The target is a helix-turn-helix domain-containing protein from Burkholderiales.

Target sequence: MANGRRGRSKRDLSREPGGFVAMPWLVMDSTAYLNLSHTARSLLLELARQLRPDNNGQLLASRAHLLKRGWRSADVIDRAKRELLNSELIVETVKGHRPNKASWFAVTWRLLDHHPSYDAGVQSTFRRGAYSQIQNAALSPSDGPKSI

Starting nanobody, numbered sequentially along the chain: QVQLQESGGGLVQAGGSLRLSCAASGNLSSINVMGWYRQAPGKERELVASISEYGRTYYADSVKGRFTISRDNAKNTVYLQMNSLKPEDTAVYYCAASEAPGILAFIEGAGAKTYWGQGTQVTVSS

Computed backbone of the complex, before any changes:
């Protein structure tokens, strides 16, 4: 349940104009989130700050972007990014490489927004809730090693 | 093209240990998850354990606390340490490598490209 879930016929004067970062309580109470370092929680907030209605999958965690946000150490950024990827609170939708290609990310508490440039398979296999506890396996690929 | 080679299977007494290895080769740039499945005679193939490229792991309930999956990125190799083996663990064990972006997608991933090894037999005698 989100605090912003109320009917209104007028501007909500209880908060600053200009928008907000919506972080679901289910995410914040998850083992994935609670196990994050404080630095990784700060990086997650920077990624969530970028969210618009249609851009989940194009979020940036590059050094160039984060320098503008007050981050300074590449090592600190890299460690925080690895924590978030390990937790699967984010997924890498475009794998970048030096020198010219930045990685793109999606948060996994929202659906993935469509984009033609995602790496192969990302659009069709993305799962909302990837950070959550995993249930029993439901599927095995139909194609086994002896059938090829 | 991805090739997977399993090793480390064999015959072991109940309570014993084995370590399976899966060496991956070829174009691994799109491989994000690796794991182990097993299939006993007359049964469906089941997921045993998986590990993402960033270290997140998953274990089937039947093996939690007894099996440990790990990876050595320098060797492109994934290991399954199997302790406290039971006769019920008898199966052919298959290594899998997947383009799914994470563990949940791998487990549920209809449509993700998955590569398989040839399998290695593990037999646990009582």
């Amino acid at each position: 349940m989100a605090n912003g879930r109320r009917g209104r016929s007028k501007r909500d004067l209880s908060r600053e104009p200009g928008g907000f970062v919506a972080m679901p309580w289910l995410v914040m109470d998850s083992t994935a989130y609670l196990n994050l370092s404080h630095t990784a929680r700060s990086l997650l907030l920077e990624l969530a700050r970028q969210l618009r209605p249609d851009n989940n999958g194009q979020l940036l965690a590059s050094r160039a972007h984060l320098l503008k946000r007050g981050w300074r150490s590449a090592d600190v950024i890299d460690r925080a990014k690895r924590e978030l990827l390990n937790s699967e609170l984010i997924v890498e939708t475009v794998k970048g490489h030096r020198p010219n290609k930045a990685s793109w990310f999606a948060v996994t508490w929202r659906l993935l927004d469509h984009h033609p440039s995602y790496d192969a398979g990302v659009q069709s296999t993305f799962r909302r809730g990837a950070y959550s506890q995993i249930q029993n396996a439901a599927l095995s690929p139909s194609d086994g090693p002896k059938s090829i | 093209q991805v090739q997977l080679q399993e090793s480390g299977g064999g015959l072991v007494q109940a309570g014993g240990s084995l370590r399976l290895s899966c060496a991956a080769s070829g174009n691994l740039s799109s491989i994000n998850v690796m794991g182990w499945y097993r299939q006993a005679p007359g049964k469906e193939r089941e997921l045993v354990a998986s590990i993402s490229e960033y270290g997140r792991t998953y274990y089937a309930d039947s093996v939690k606390g007894r099996f440990t999956i790990s990876r050595d990125n320098a060797k492109n190799t994934v290991y399954l340490q199997m302790n406290s083996l039971k006769p019920e663990d008898t199966a052919v064990y298959y290594c899998a490598a997947s383009e799914a972006p994470g563990i949940l997608a791998f487990i549920e991933g209809a449509g993700a490209k998955t590569y398989w090894g040839q399998g290695t037999q593990v037999t646990v005698s009582s």

All structures and effects on binding described here are computational predictions, and none was measured.

## Design 1: positions 30 and 31

The CDR1 mutations p.Ser30His and p.Ile31Asn together ranked higher than the starting nanobody. Ser30 had made no steady contact, and Ile31 only grazed target Lys95. His30 packed against target Lys95 and Asp119, hydrogen bonding to the latter, while Asn31 bonded to the target's Glu92 backbone. These contacts apparently outweighed the lost bonds from binder Ser29, Asn32 and Glu53 to Lys95. This became the parent sequence.

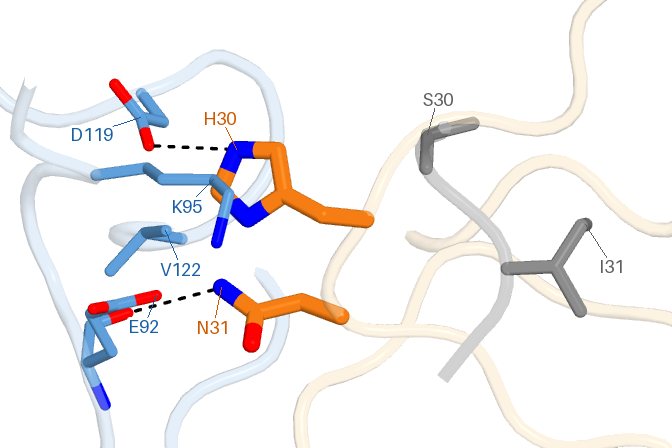
p.Ser30His and p.Ile31Asn near target Glu92, Lys95 and Asp119, with old side chains gray, new ones orange and target residues blue. These views use one predicted model apiece and draw its polar contacts as dashes; some don't hold up in repeat predictions, and the text doesn't count them.

## Design 2: positions 30 and 107

Combining p.His30Phe with p.Ile107Trp in CDR3 ranked far lower than the parent sequence, and no reliable complex was modelled. Phenylalanine cannot reproduce His30's hydrogen bond to target Asp119, and tryptophan may be too bulky where Ile107 met target Ile134 and Leu139. Either could be responsible.

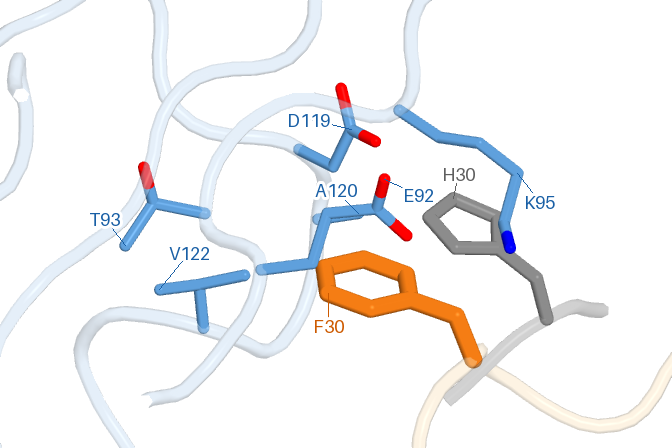
p.His30Phe near target Lys95 and Asp119.

## Design 3: position 58

In CDR2, p.Tyr58Arg was predicted to be very harmful. Tyr58 had rested on target Ile134, and the variant had no dependable binding mode. A flexible, charged side chain is plausibly a poor substitute for a ring against this hydrophobic residue.

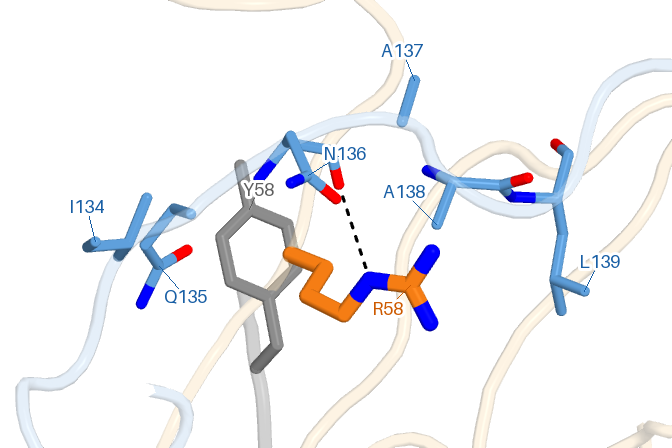
p.Tyr58Arg near target Ile134, Asn136 and Leu139.

## Design 4: position 111

The CDR3 mutation p.Gly111His was predicted to be harmless but no help, and was not kept. Gly111's backbone had hydrogen bonded to target Ser124, whereas histidine only brushed target Thr125. Binder Leu104 and Ala105 also lost some packing, so the contacts do not explain the unchanged rank.

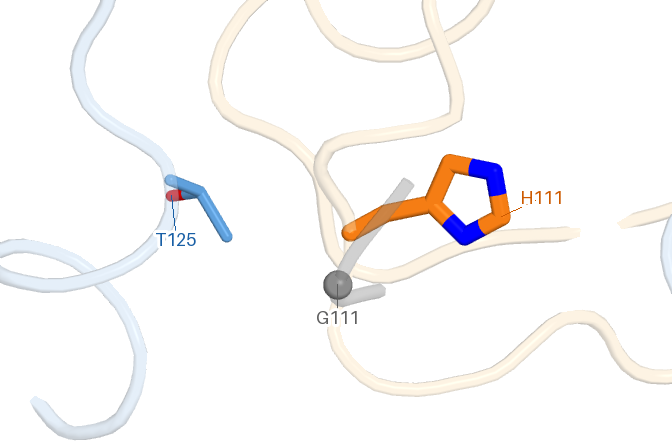
p.Gly111His near target Thr125, with the old binder laid onto the new pose.

## Design 5: position 105

With p.Ala105Val in CDR3, predicted affinity decreased sharply. Ala105 had packed against target Thr125, and the valine variant could not be placed with confidence. There may be too little room here for a branched side chain.

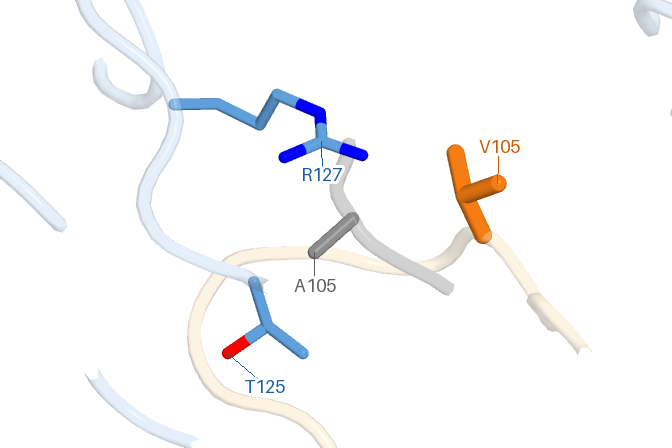
p.Ala105Val near target Thr125 and Arg127, with the variant laid onto the parent's pose.

## Design 6: position 100

Also in CDR3, p.Ala100Thr outperformed the parent sequence in silico and was carried forward. Alanine had scarcely reached target Thr125, but the larger threonine packed against it, which probably explains the gain. Binder Ala105 gave up its own Thr125 contact, while binder Arg56 gained packing on target Asn86.

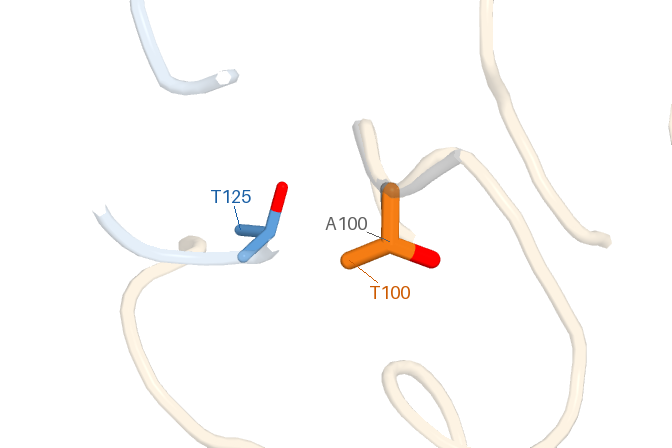
p.Ala100Thr beside target Thr125.

## Design 7: positions 56 and 58

The CDR2 pair p.Arg56Ser and p.Tyr58Asn ranked far lower, with no trustworthy pose. Arg56 had formed a salt bridge with target Glu88 and bonded to the target backbone at Ala130 and Ser132. Tyr58 had packed on target Ile134 and Leu139 and bonded to Asn136. Short polar replacements probably cannot span those distances, though their separate effects are unknown.

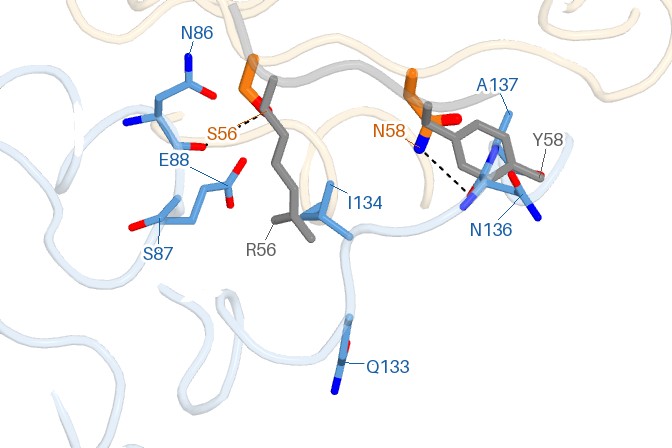
p.Arg56Ser and p.Tyr58Asn near target Asn86, Glu88 and Ile134.

## Design 8: positions 103 and 104

Together, p.Ile103Leu and p.Leu104Gly in CDR3 underperformed badly in silico and gave no credible complex. Ile103 had packed on target Ile134 and bonded through its backbone to target Glu88, while Leu104 made only glancing contacts. Altered branching or the added flexibility of glycine could have unsettled the loop.

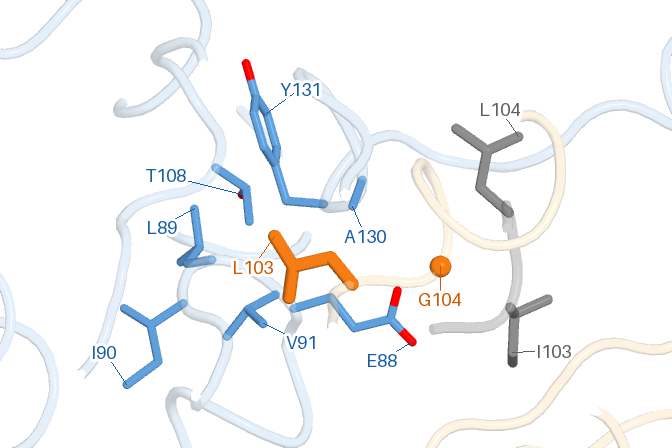
p.Ile103Leu and p.Leu104Gly near target Glu88 and Ala130, with the variant laid onto the parent's pose.

## Design 9: position 54

Predicted affinity fell steeply with p.Tyr54Arg in CDR2. Tyr54 had lain against the target's helical Leu85 and Asn86, with a backbone hydrogen bond to Asn86. The variant yielded no reliable pose, suggesting that length alone cannot replace the flat ring.

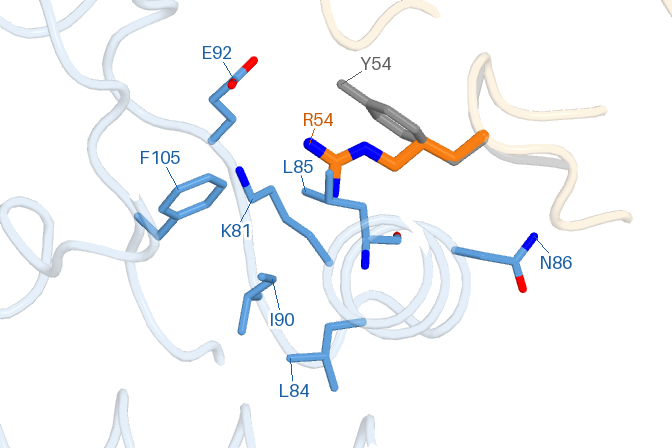
p.Tyr54Arg near target Leu85 and Asn86, with the variant laid onto the parent's pose.

## Design 10: position 102

The CDR3 mutation p.Gly102Phe was predicted to be helpful and entered the parent sequence. Glycine had only skimmed target Glu88. Phenylalanine packed against target Glu88, Val91, Thr108, Thr125, Phe126 and Ala130, apparently filling a largely hydrophobic hollow. The pose shifted, and binder Thr100 gained a hydrogen bond to Thr125.

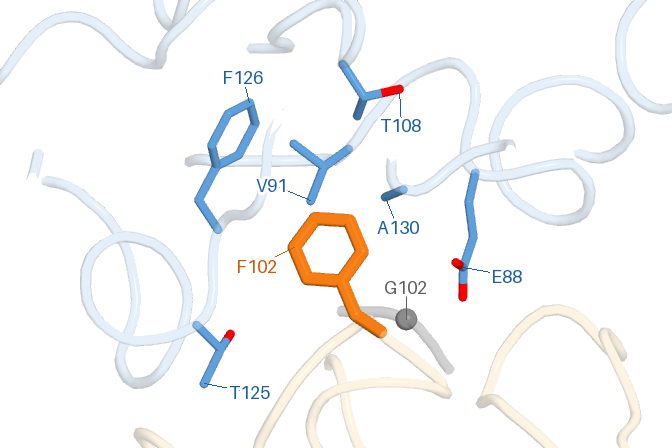
p.Gly102Phe among target Val91, Thr125, Phe126 and Ala130.

## Design 11: position 100

Reverting with p.Thr100Ala ranked lower than the parent sequence. Alanine still packed on target Thr125 but had no hydroxyl to hydrogen bond with it, and binder Phe102 and Ala105 lost their Thr125 contacts too. Threonine seems to help seat this part of CDR3.

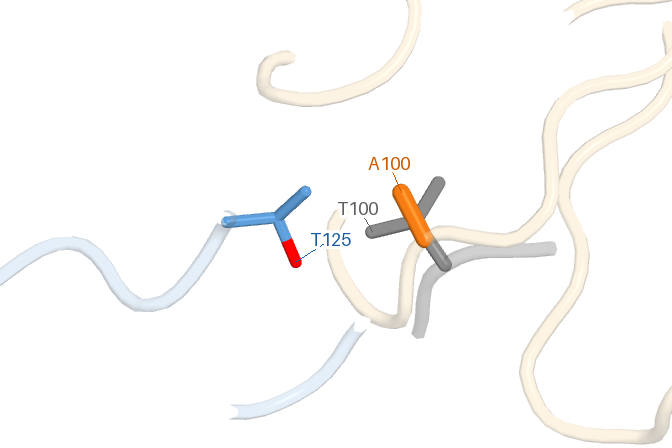
p.Thr100Ala beside target Thr125.

## Design 12: positions 31 and 104

Predicted affinity increased with p.Asn31Lys and p.Leu104Gly, and both were kept. Asn31 had bonded to the target's Glu92 backbone. The longer, positive lysine formed salt bridges with target Glu92 and Asp119 and packed on Val122, although binder His30 lost its Asp119 bond. Gly104 surrendered leucine's contact with target Ile134.

Lysine is the likelier source of the gain, but was not tested alone. Glycine's tolerance here casts suspicion on p.Ile103Leu in design 8, although the parent sequence had since changed.

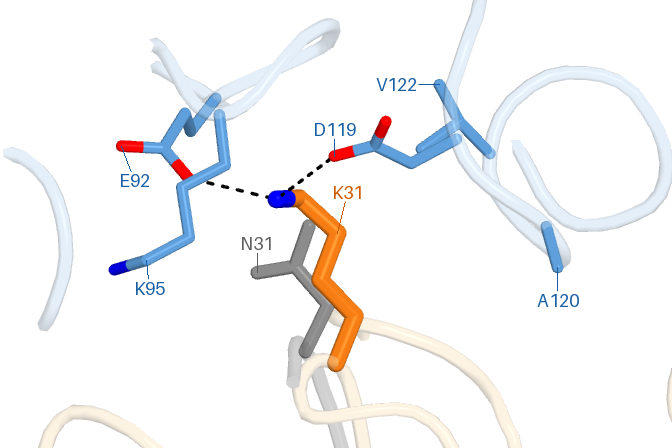
p.Asn31Lys near target Glu92, Asp119 and Val122.

## Design 13: positions 58 and 102

Pairing p.Tyr58Asp with p.Phe102Met underperformed the parent sequence in silico. Aspartate kept little of tyrosine's contact with target Ile134. Methionine still packed on target Val91, Phe126 and Ala130, but traded Thr125 for Arg127. Losing either ring could account for the decline.

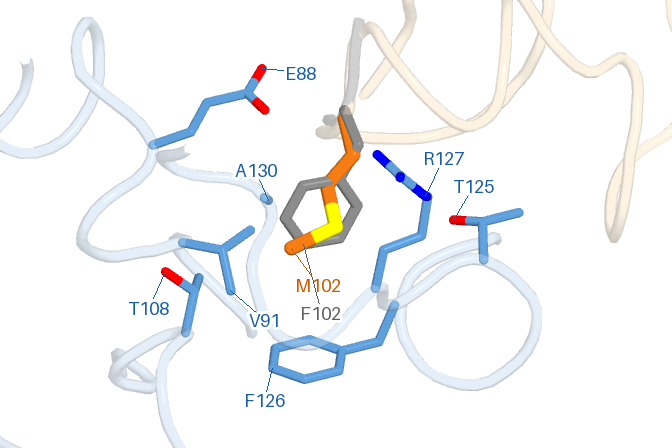
p.Phe102Met among target Val91, Phe126, Arg127 and Ala130.

## Design 14: position 54

The mutation p.Tyr54Ser ranked far lower. Unlike tyrosine on target Leu85 and Asn86, serine made no lasting contact. The pose moved, binder Gly55 lost its backbone bond to Asn86, and binder Arg56 lost its salt bridge to target Glu88. The ring probably helps position its CDR2 neighbours.

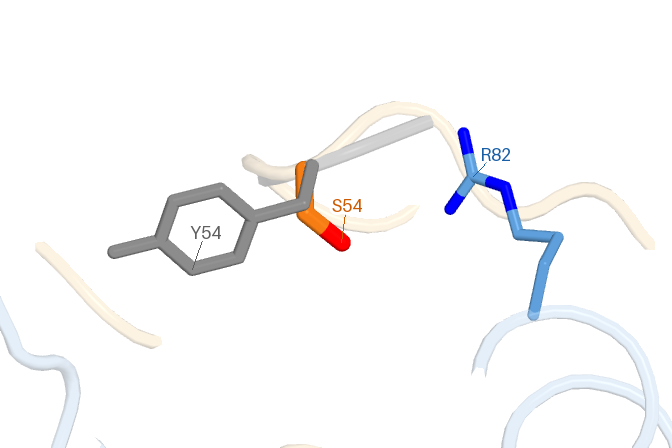
p.Tyr54Ser near target Arg82, with the old binder laid onto the new pose.

## Design 15: positions 31 and 100

In combination, p.Lys31Phe and p.Thr100Asn were predicted to be very harmful. Phe31 still packed on target Glu92, Asp119 and Val122, but without lysine's salt bridges. Asn100 likewise stayed against target Thr125 but lost the hydrogen bond. Packing alone seems insufficient, though the damage cannot be assigned to either site.

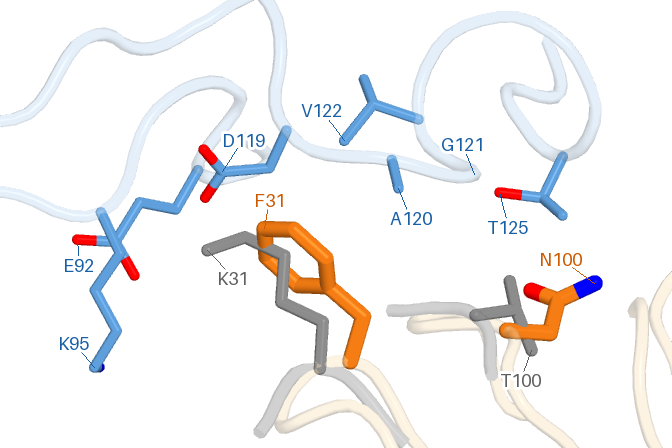
p.Lys31Phe and p.Thr100Asn near target Glu92, Asp119 and Thr125.

## Design 16: positions 31 and 102

With p.Lys31Asn and p.Phe102Leu, predicted affinity decreased greatly. Short, neutral asparagine hardly reached target Glu92 and Asp119, so the salt bridges disappeared. Leucine retained target Val91, Phe126 and Ala130 and added Glu88, but missed Thr125, as methionine had. Both mutations may have contributed.

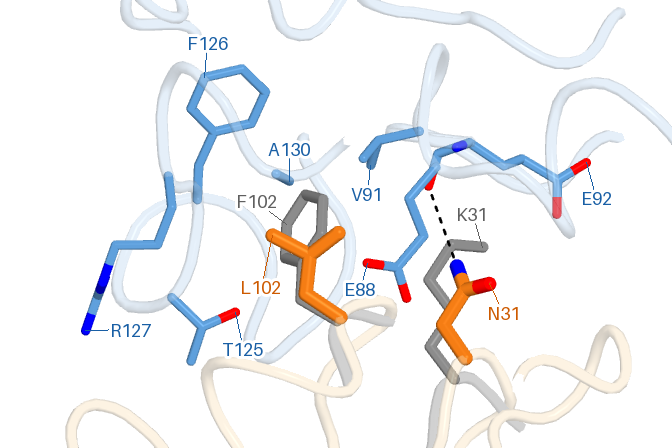
p.Phe102Leu and p.Lys31Asn near target Val91, Glu92 and Phe126.

## Design 17: position 54

The mutation p.Tyr54Leu fell far below the parent sequence in rank. Leucine packed on target Leu85 but lost tyrosine's contacts with Asn86, and binder Gly55 and Arg56 lost bonds as well. Since arginine and serine also ranked far lower here, the site appears to reward tyrosine's broad ring over mere length, polarity or hydrophobicity.

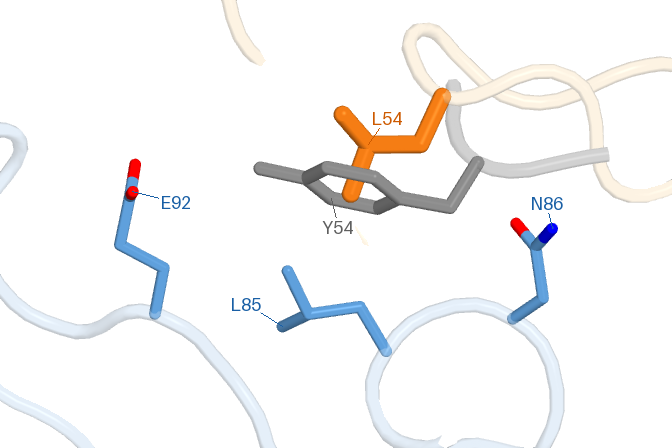
p.Tyr54Leu beside target Leu85 and Asn86.

## Design 18: position 56

In CDR2, p.Arg56Asn underperformed in silico and was not kept. Asparagine packed on and hydrogen bonded to target Asn86 in a shifted pose. It lacked arginine's salt bridge to target Glu88 and its bonds to the backbone of Ala130, Tyr131 and Ser132, so reach and charge probably both matter.

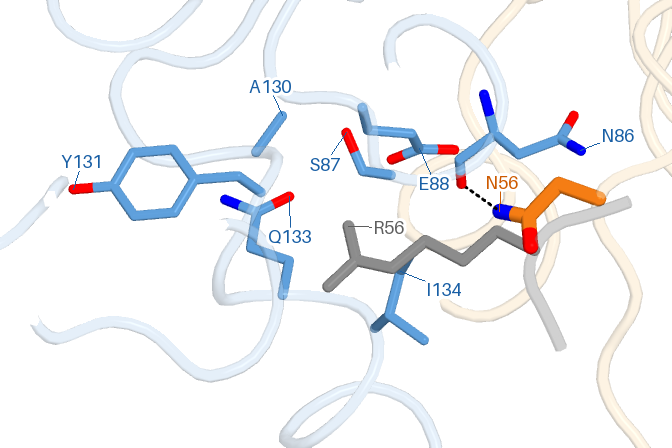
p.Arg56Asn near target Asn86, Glu88 and Ala130.

## The resulting nanobody

Design 12 was the best overall, ranking far higher than the start with a confidently predicted interface. It carried p.Ser30His, p.Ile31Lys, p.Ala100Thr, p.Gly102Phe and p.Leu104Gly.

Final sequence: QVQLQESGGGLVQAGGSLRLSCAASGNLSHKNVMGWYRQAPGKERELVASISEYGRTYYADSVKGRFTISRDNAKNTVYLQMNSLKPEDTAVYYCAASETPFIGAFIEGAGAKTYWGQGTQVTVSS

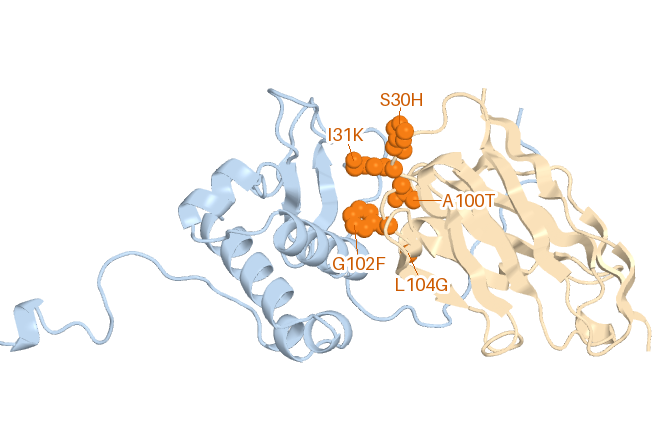
The final complex, with the target pale blue, the binder pale orange and side chains that differ from the start as orange spheres.

## What this target wants

The predictions favored long, positive binder side chains at the target's acidic spots: Arg56 at Glu88 and, though never tested alone, Lys31 between Glu92 and Asp119. The starting salt bridge from binder Glu108 to target Arg127 also persisted.

They favored aromatic rings at binder position 54 against target Leu85 and Asn86, at 58 against Ile134, and at 102 among Val91, Thr125, Phe126 and Ala130. Beside target Thr125, they preferred a hydrogen-bonding threonine at binder position 100 and a small alanine at 105.

Mutations to avoid, by these predictions, include replacing Tyr54, shortening Arg56, putting a charge at 58 and enlarging Ala105. Evidence for keeping binder His30, Ile103 and Ile107 was weaker, because each was replaced only alongside another mutation.